The target is the sulfur carrier protein ThiS from the Bacteroidota/Chlorobiota group.

Target sequence: MKVRVNSEKYELNDGDRVIALLKRLDLEGKKGFAVAVNAEVVPRSRWSDFLLHEEDEIIIISAAQGG

Starting nanobody, numbered sequentially along the chain: QVKLQESGGGLVQPGGSLRLSCASSVPLSSITVWGWYRQAPGKQRELVAGIFDNGITYYADSVKGRFTISRDDAKNTVFLQMNSLTTEDTAVYYCNAQSVYGDDVETYWGQGTQVTVSS

The two are predicted to dock like this:
């Protein structure tokens, strides 16, 4: 399946979750960033079970600190 | 606490335009993504557009080419320019802010502003 990550196309396997993408990008285990899928922020606790689909728009961005 | 106040809704004829504003009590850069959602009567709330701190935008297919999300960091305000409106755009429009705090996501909503497209 094809997705976009920060506007660039990536080929993933069907059934891949957010964590699989992060492993390919060498971001697993790193801090200080957020992941959004179709402008919905996906919390870190959901990365391992959040399914990705064809044509998903994924944004990886530096996380803003609260307060 | 983040407070959001929408304005700019109203009654407009098909083919018309409106500009929604969302005033924020915090700097826009302190939020991961700003969004506009809408909810039509009897339907689930749906994402319309989002704008990230790095300037990347996202649009639902139903509004691409007609709606533009933007931000003015000096005024702490997010905008939605809505052009070529149809009756199917009739809904309450909500401003939304999503911020990452540690491993969690904090979500904030405005009270909504009514947009009615009717001849």

All structures and effects on binding described here are computed estimates, and none has been tested by experiment.

The first mutation, Y58R, replaces a tyrosine in the binder's CDR2 that rests against target N38, A39 and E57. In silico, affinity declines relative to the starting design, which remains the template. The arginine forms a hydrogen bond to N38 and a salt bridge with E57, and binder T32 gains contact with target I61, but the packing against A39 and E57 is lost. The new polar bonds apparently do not make up for a flat ring lying across this patch.

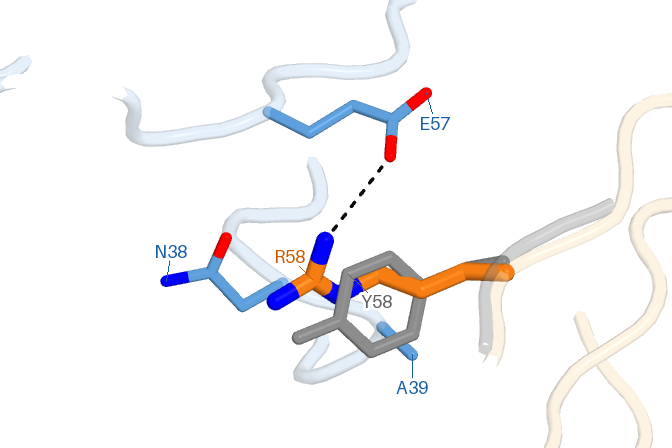
Y58R beside target N38, A39 and E57, with the old side chain in gray, the new one in orange and target residues in blue. Here and below, any dashes link polar atoms that lie close in one sampled model; the text goes by what most predictions agree on, which may be fewer bonds.

The next mutant combines S30T in CDR1 with D53N in CDR2. S30 has no stable contact with the target, and D53 only grazes target I61. The mutant is predicted to bind about as well as the template, which is kept. T30 brushes target A64, while N53 brushes I61, S62 and A64. These conservative changes probably bury too little surface to matter.

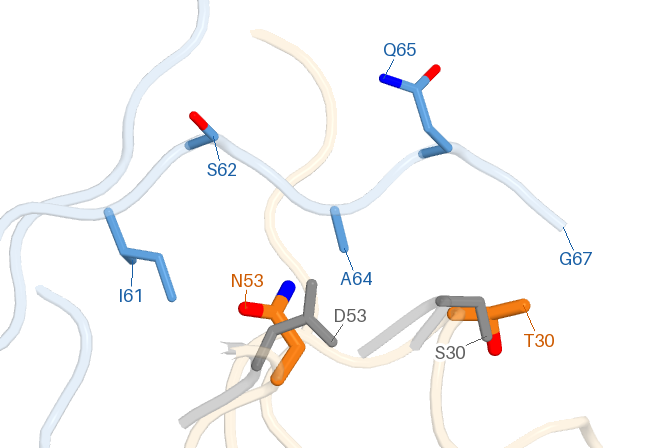
D53N and S30T with target I61, S62, A64, Q65 and G67.

Q98E and V100I alter CDR3 together. Q98 hydrogen-bonds to the backbone of target A39 and V41 and lies against V41, while V100 contacts target A63. Predicted affinity after these mutations is sharply reduced, and the pair is dropped. The mutant cannot be placed reliably on the target. One plausible cause is that glutamate lacks the amide with which glutamine donates hydrogen bonds, although the bulkier isoleucine may also contribute.

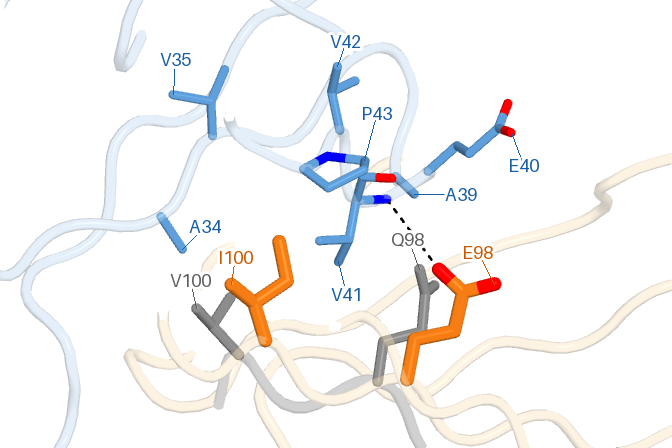
V100I and Q98E with target A34, V35, A39, E40, V41, V42 and P43.

F52W enlarges a CDR2 ring seated on target A36, A39, I59 and I61. Modelled binding is diminished, so phenylalanine stays. Tryptophan reaches the same residues, but binder N54 loses target I61, binder V100 picks up target V41, and binder K64 comes near the like-charged target R4. The larger ring may be shifting the nanobody into a less comfortable fit.

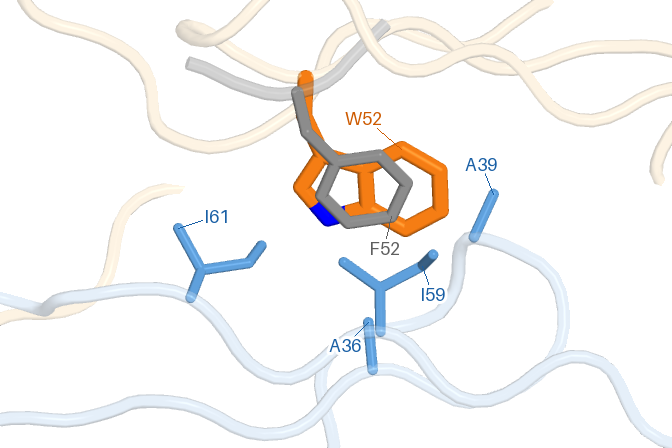
F52W with target A36, A39, I59 and I61.

S30A and V33L both fall in CDR1, where S30 makes no lasting contact and V33 just reaches target A39 and V41. The prediction is that binding goes down, and neither mutation is kept. A30 remains unengaged. L33 settles against A39 and V41, while binder F52 loses its contact with A39. Leucine seems to take over a neighbor's contact, but that exchange need not explain the decline, which cannot be assigned to either mutation alone.

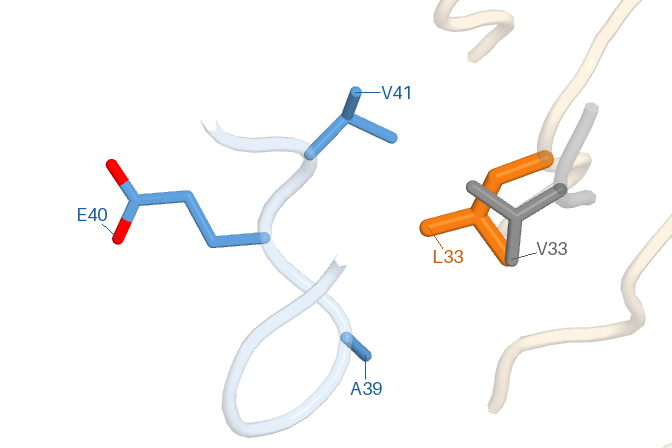
V33L with target A39, E40 and V41.

F52Y adds a hydroxyl to the ring covering target A36, A39, I59 and I61, and the accompanying Q98L replaces the glutamine bonded to the backbone of target A39 and V41. The computed effect on binding is strongly unfavorable, and the template stands. No dependable bound arrangement emerges. Leucine cannot make the glutamine's hydrogen bonds, and the hydroxyl may be poorly accommodated on a nonpolar patch, so either could be responsible.

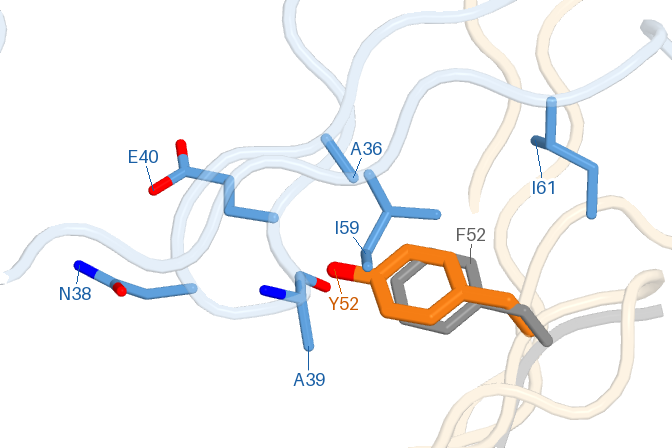
F52Y, with the mutant laid onto the template's pose, beside target A36, N38, A39, E40, I59 and I61.

V33T places a polar residue of similar shape where valine lightly touches target A39 and V41. In silico, affinity falls below that of the template, and valine is retained. T33 skims target V41 and I61, and its neighbors rearrange. Binder T32 gains target I61 as N54 loses it, and binder D53 and N54 bond to the backbone of target S62 and I60, respectively. Binder Q98, however, loses its hydrogen bond to A39, which may outweigh these gains.

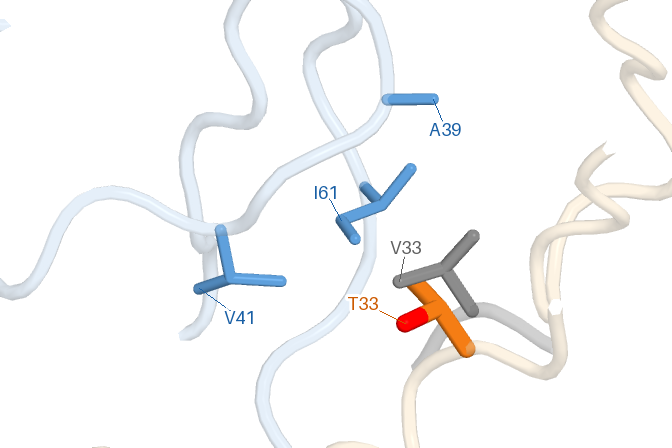
V33T with target A39, V41 and I61.

D103E lengthens a CDR3 acid that lies against target R44 and forms a salt bridge with it. This mutant is expected to bind about the same, so the template does not change. Glutamate still touches R44 but no longer forms the bridge, suggesting that this ion pair adds little here.

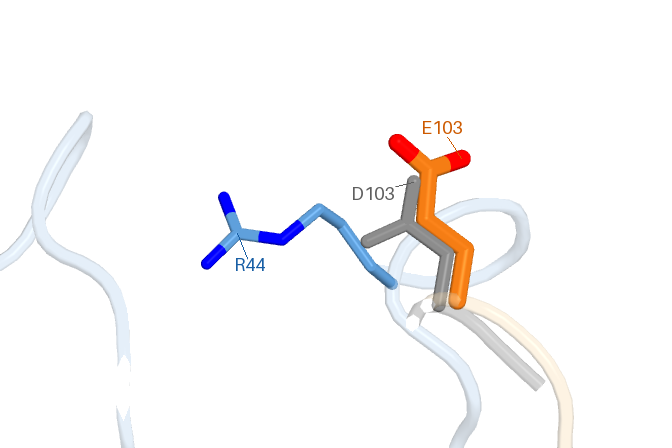
D103E with target R44.

S30L puts a hydrophobic side chain in place of the unengaged CDR1 serine. Predicted affinity is essentially unchanged, and serine stays. The leucine only grazes target Q65 and presumably remains mostly in solvent.

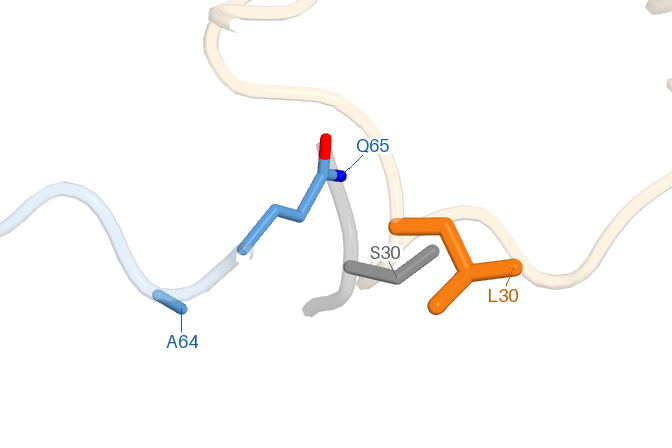
S30L with target A64 and Q65.

Y58E and V105L change the tyrosine on target N38, A39 and E57 and a CDR3 valine on target V41 and P43. Binding is diminished in the model, and both are discarded. L105 keeps the valine's partners, and binder V100 gains contact with V41. E58 hydrogen-bonds to the backbone of A39 but gives up the ring's packing and brings a negative charge close to E57. Lost packing and repulsion are the likelier causes, though the mutations are not tested separately.

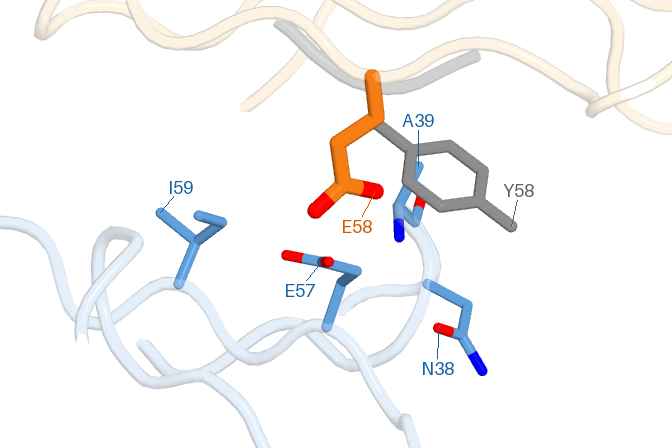
Y58E with target N38, A39, E57 and I59.

S30N introduces an amide at the serine that has no regular partner on the target. The prediction for binding is flat, and the template is kept. Asparagine finds no stable partner either, consistent with a side chain outside the interface.

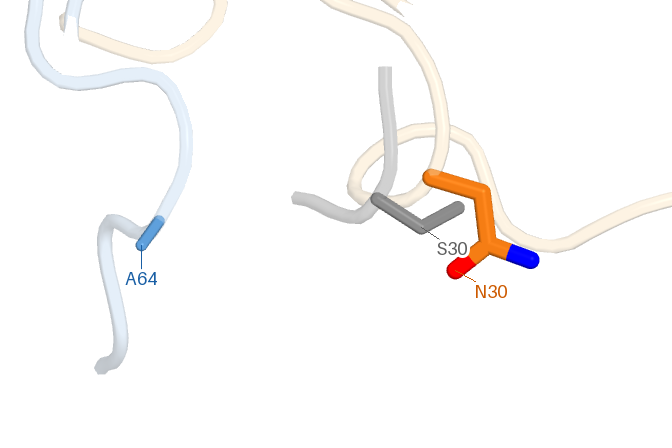
S30N with target A64.

Y101L removes a CDR3 ring that leans on target G66, near the end of the chain. The computed effect on binding is negligible, and the mutation is not adopted. Leucine makes no persistent contact, so the tyrosine's contact with G66 is probably worth little.

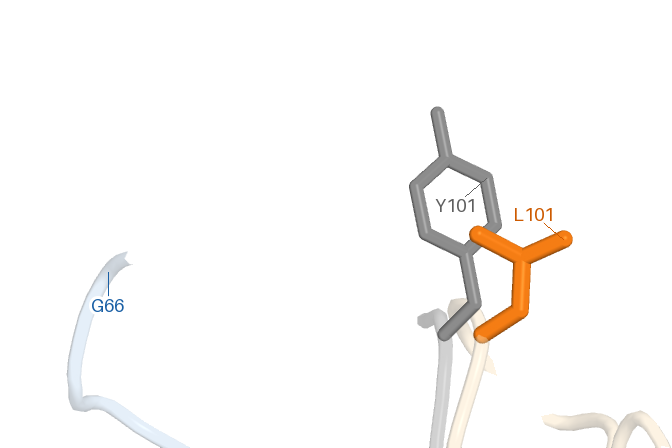
Y101L with target G66.

D53Y replaces the CDR2 aspartate that scarcely reaches target I61. In silico, affinity improves, and this mutant becomes the template. Y53 lies against target I61 and Q65 and hydrogen-bonds to the backbone of S62. The large ring likely fills a gap that aspartate and asparagine are too small to close.

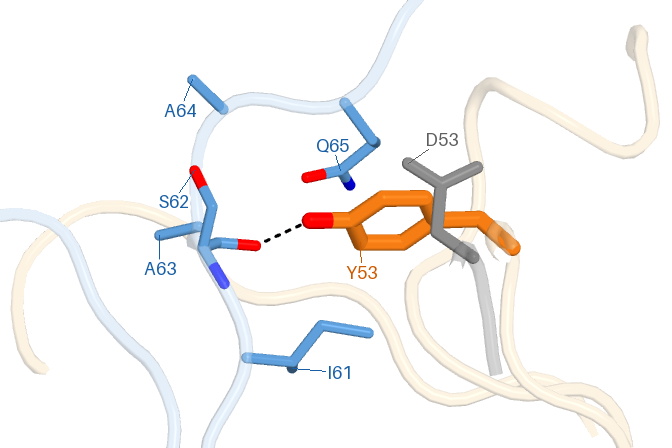
D53Y with target I61, S62, A63, A64 and Q65.

T32F changes a CDR1 threonine that, in the new template, hydrogen-bonds to target Q65. The mutant is predicted to bind better, and T32F joins D53Y in the template. Phenylalanine gives up the hydrogen bond and nestles against target A34, V41 and I61. Covering this hydrophobic patch appears to be worth more than a polar link to the target's tail.

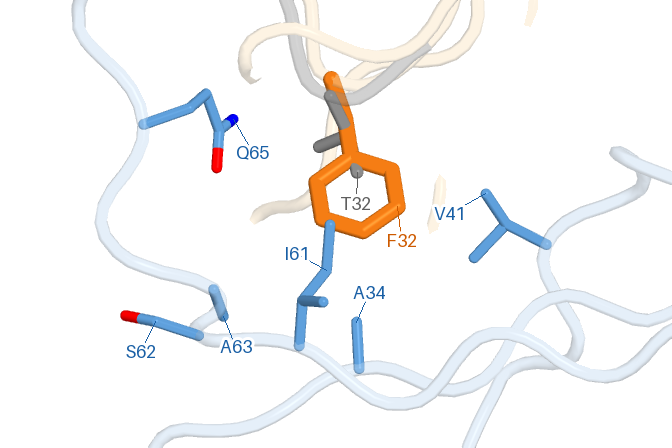
T32F with target A34, V41, I61, S62, A63 and Q65.

V33L now comes alone, at a valine still in glancing contact with target A39 and V41. Computed affinity is about unchanged, and valine is kept. Once again L33 rests on A39 while binder F52 loses it, here apparently an even trade. The earlier decline could therefore reflect S30A or the different template, and the contacts do not settle which.

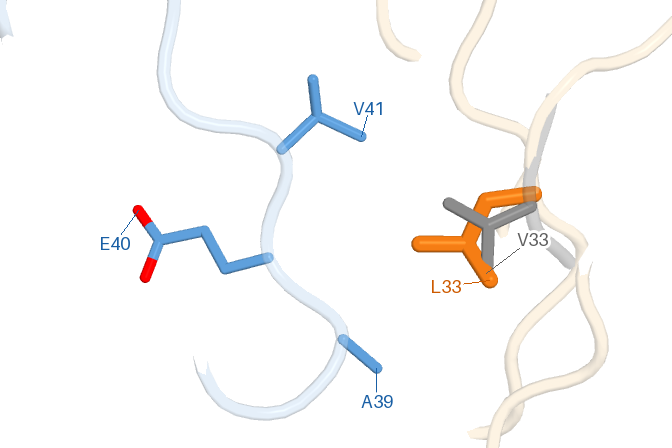
V33L with target A39, E40 and V41.

V100S alters a CDR3 valine that now sits against target A34 and V41, with a backbone hydrogen bond to target Q65. Modelled binding is greatly diminished, and the mutation is rejected. Serine retains only a faint contact with V41. Elsewhere, binder D103 loses its packing and backbone hydrogen bond with target R44, and binder I56 moves from target I59 to I61. Binder L47 gains target N38, and binder D61 forms a salt bridge with target R4. The valine's nonpolar bulk probably anchors CDR3, and without it the wider interface shifts.

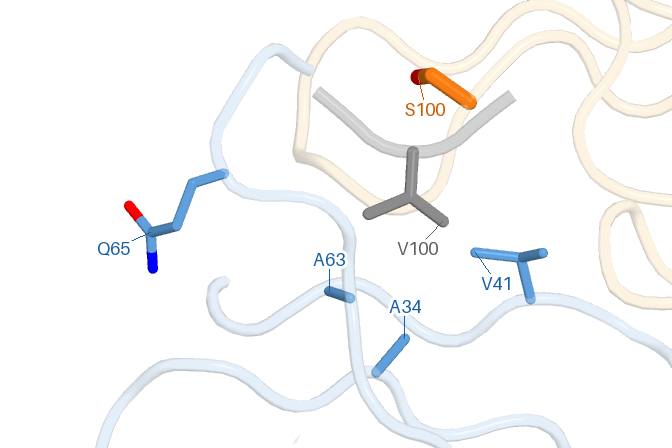
V100S with target A34, V41, A63 and Q65.

Y53M and I56F are paired in CDR2. In the template, Y53 contacts target I61 and bonds to the backbone of S62, while I56 rests on target I59. The prediction puts binding far down, so both are dropped. M53 touches target I61 and A64 but lacks the hydrogen bond, F56 reaches target N6 as well as I59, and binder N54 gains contact with I61. Losing the tyrosine's fit or crowding position 56 might explain the result, though the contacts do not clearly account for its size.

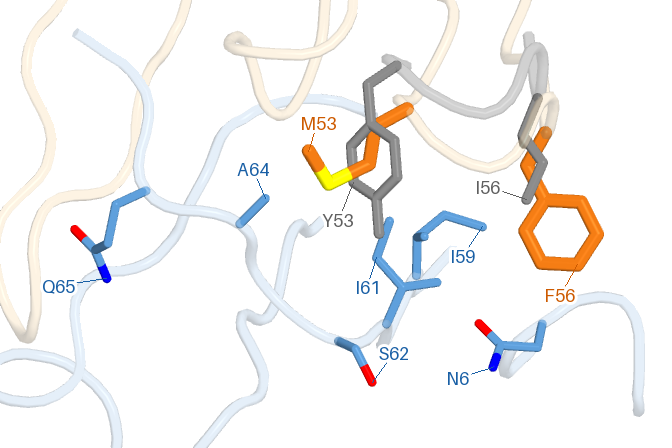
Y53M and I56F with target N6, I59, I61, S62, A64 and Q65.

Q98M substitutes a side chain of similar length for the glutamine that touches target V41 and bonds to the backbone of A39 and V41. The computed effect on binding is severely unfavorable, and glutamine stays. As in the other mutants at this position, no trustworthy complex is obtained. This single mutation isolates Q98 and points to its amide, which can both donate and accept hydrogen bonds, as the feature that methionine, leucine and glutamate cannot replace.

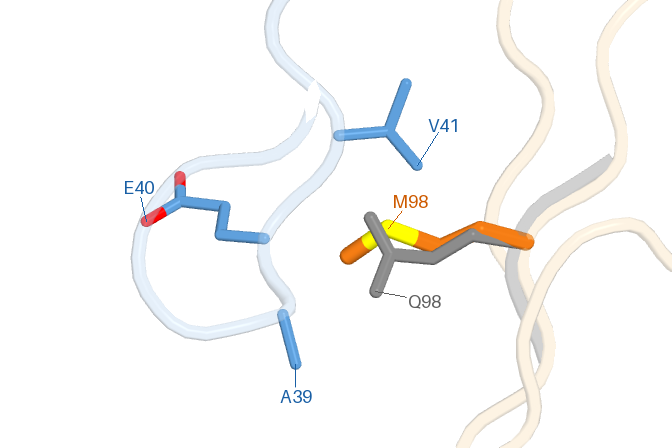
Q98M with target A39, E40 and V41.

Y58H and S99Y change the CDR2 ring on target N38, A39 and E57 and a CDR3 serine that skims target Q65. In silico, affinity improves over the template, and both mutations are kept. H58 preserves the tyrosine's packing and adds a hydrogen bond to E57, while Y99 still only skims Q65. A ring that also bonds to E57 is a plausible explanation, given the results with arginine and glutamate, but the gain can be credited only to the pair.

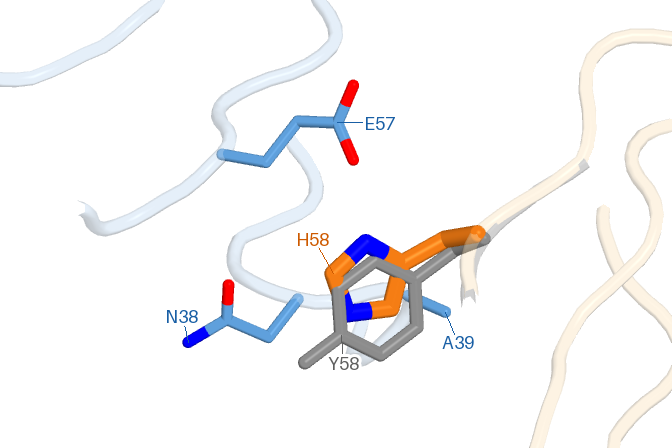
Y58H with target N38, A39 and E57.

This mutant, carrying T32F, D53Y, Y58H and S99Y, is the best design overall. It is predicted to bind far better than the starting nanobody, and its interface is modelled with confidence.

Final sequence: QVKLQESGGGLVQPGGSLRLSCASSVPLSSIFVWGWYRQAPGKQRELVAGIFYNGITHYADSVKGRFTISRDDAKNTVFLQMNSLTTEDTAVYYCNAQYVYGDDVETYWGQGTQVTVSS

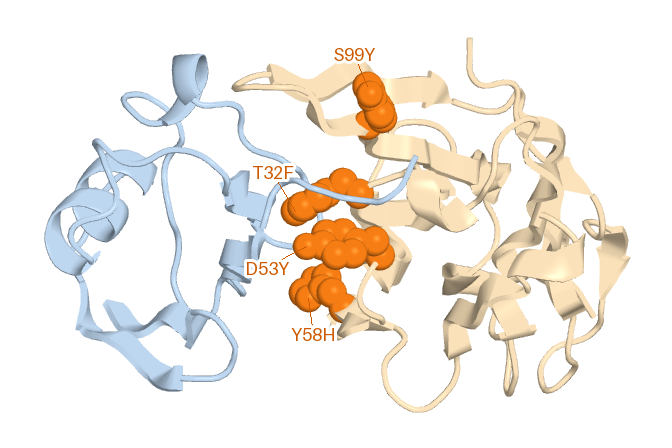
The final complex, with the target in pale blue, the binder in pale orange and the side chains that differ from the start as orange spheres.

The predictions favor a binder that covers the target's nonpolar surface at A34, A36, A39, V41, I59 and I61 while hydrogen-bonding to the nearby backbone. On the binder, the clearest requirements are glutamine at 98, for the backbone of target A39 and V41, and a nonpolar side chain such as valine at 100. Phenylalanines at 32 and 52 and tyrosine at 53 supply the aromatic cover, supported by L47, I56 and V105. Position 58 appears to want a ring, and histidine, tested only alongside Y99, also bonds to target E57. Binder D103 pairs with target K31 and R44 in the final model, and the backbones of binder S29 and S30 hold target G66, although the side chains at 30 and 101 seem to matter little.

The same predictions argue against replacing Q98, putting a small polar residue at 100, enlarging F52 to tryptophan, introducing threonine at 33, placing arginine or glutamate at 58, or combining methionine at 53 with phenylalanine at 56. New salt bridges and hydrogen bonds do not appear to compensate for losing close packing or the backbone bonds made by Q98.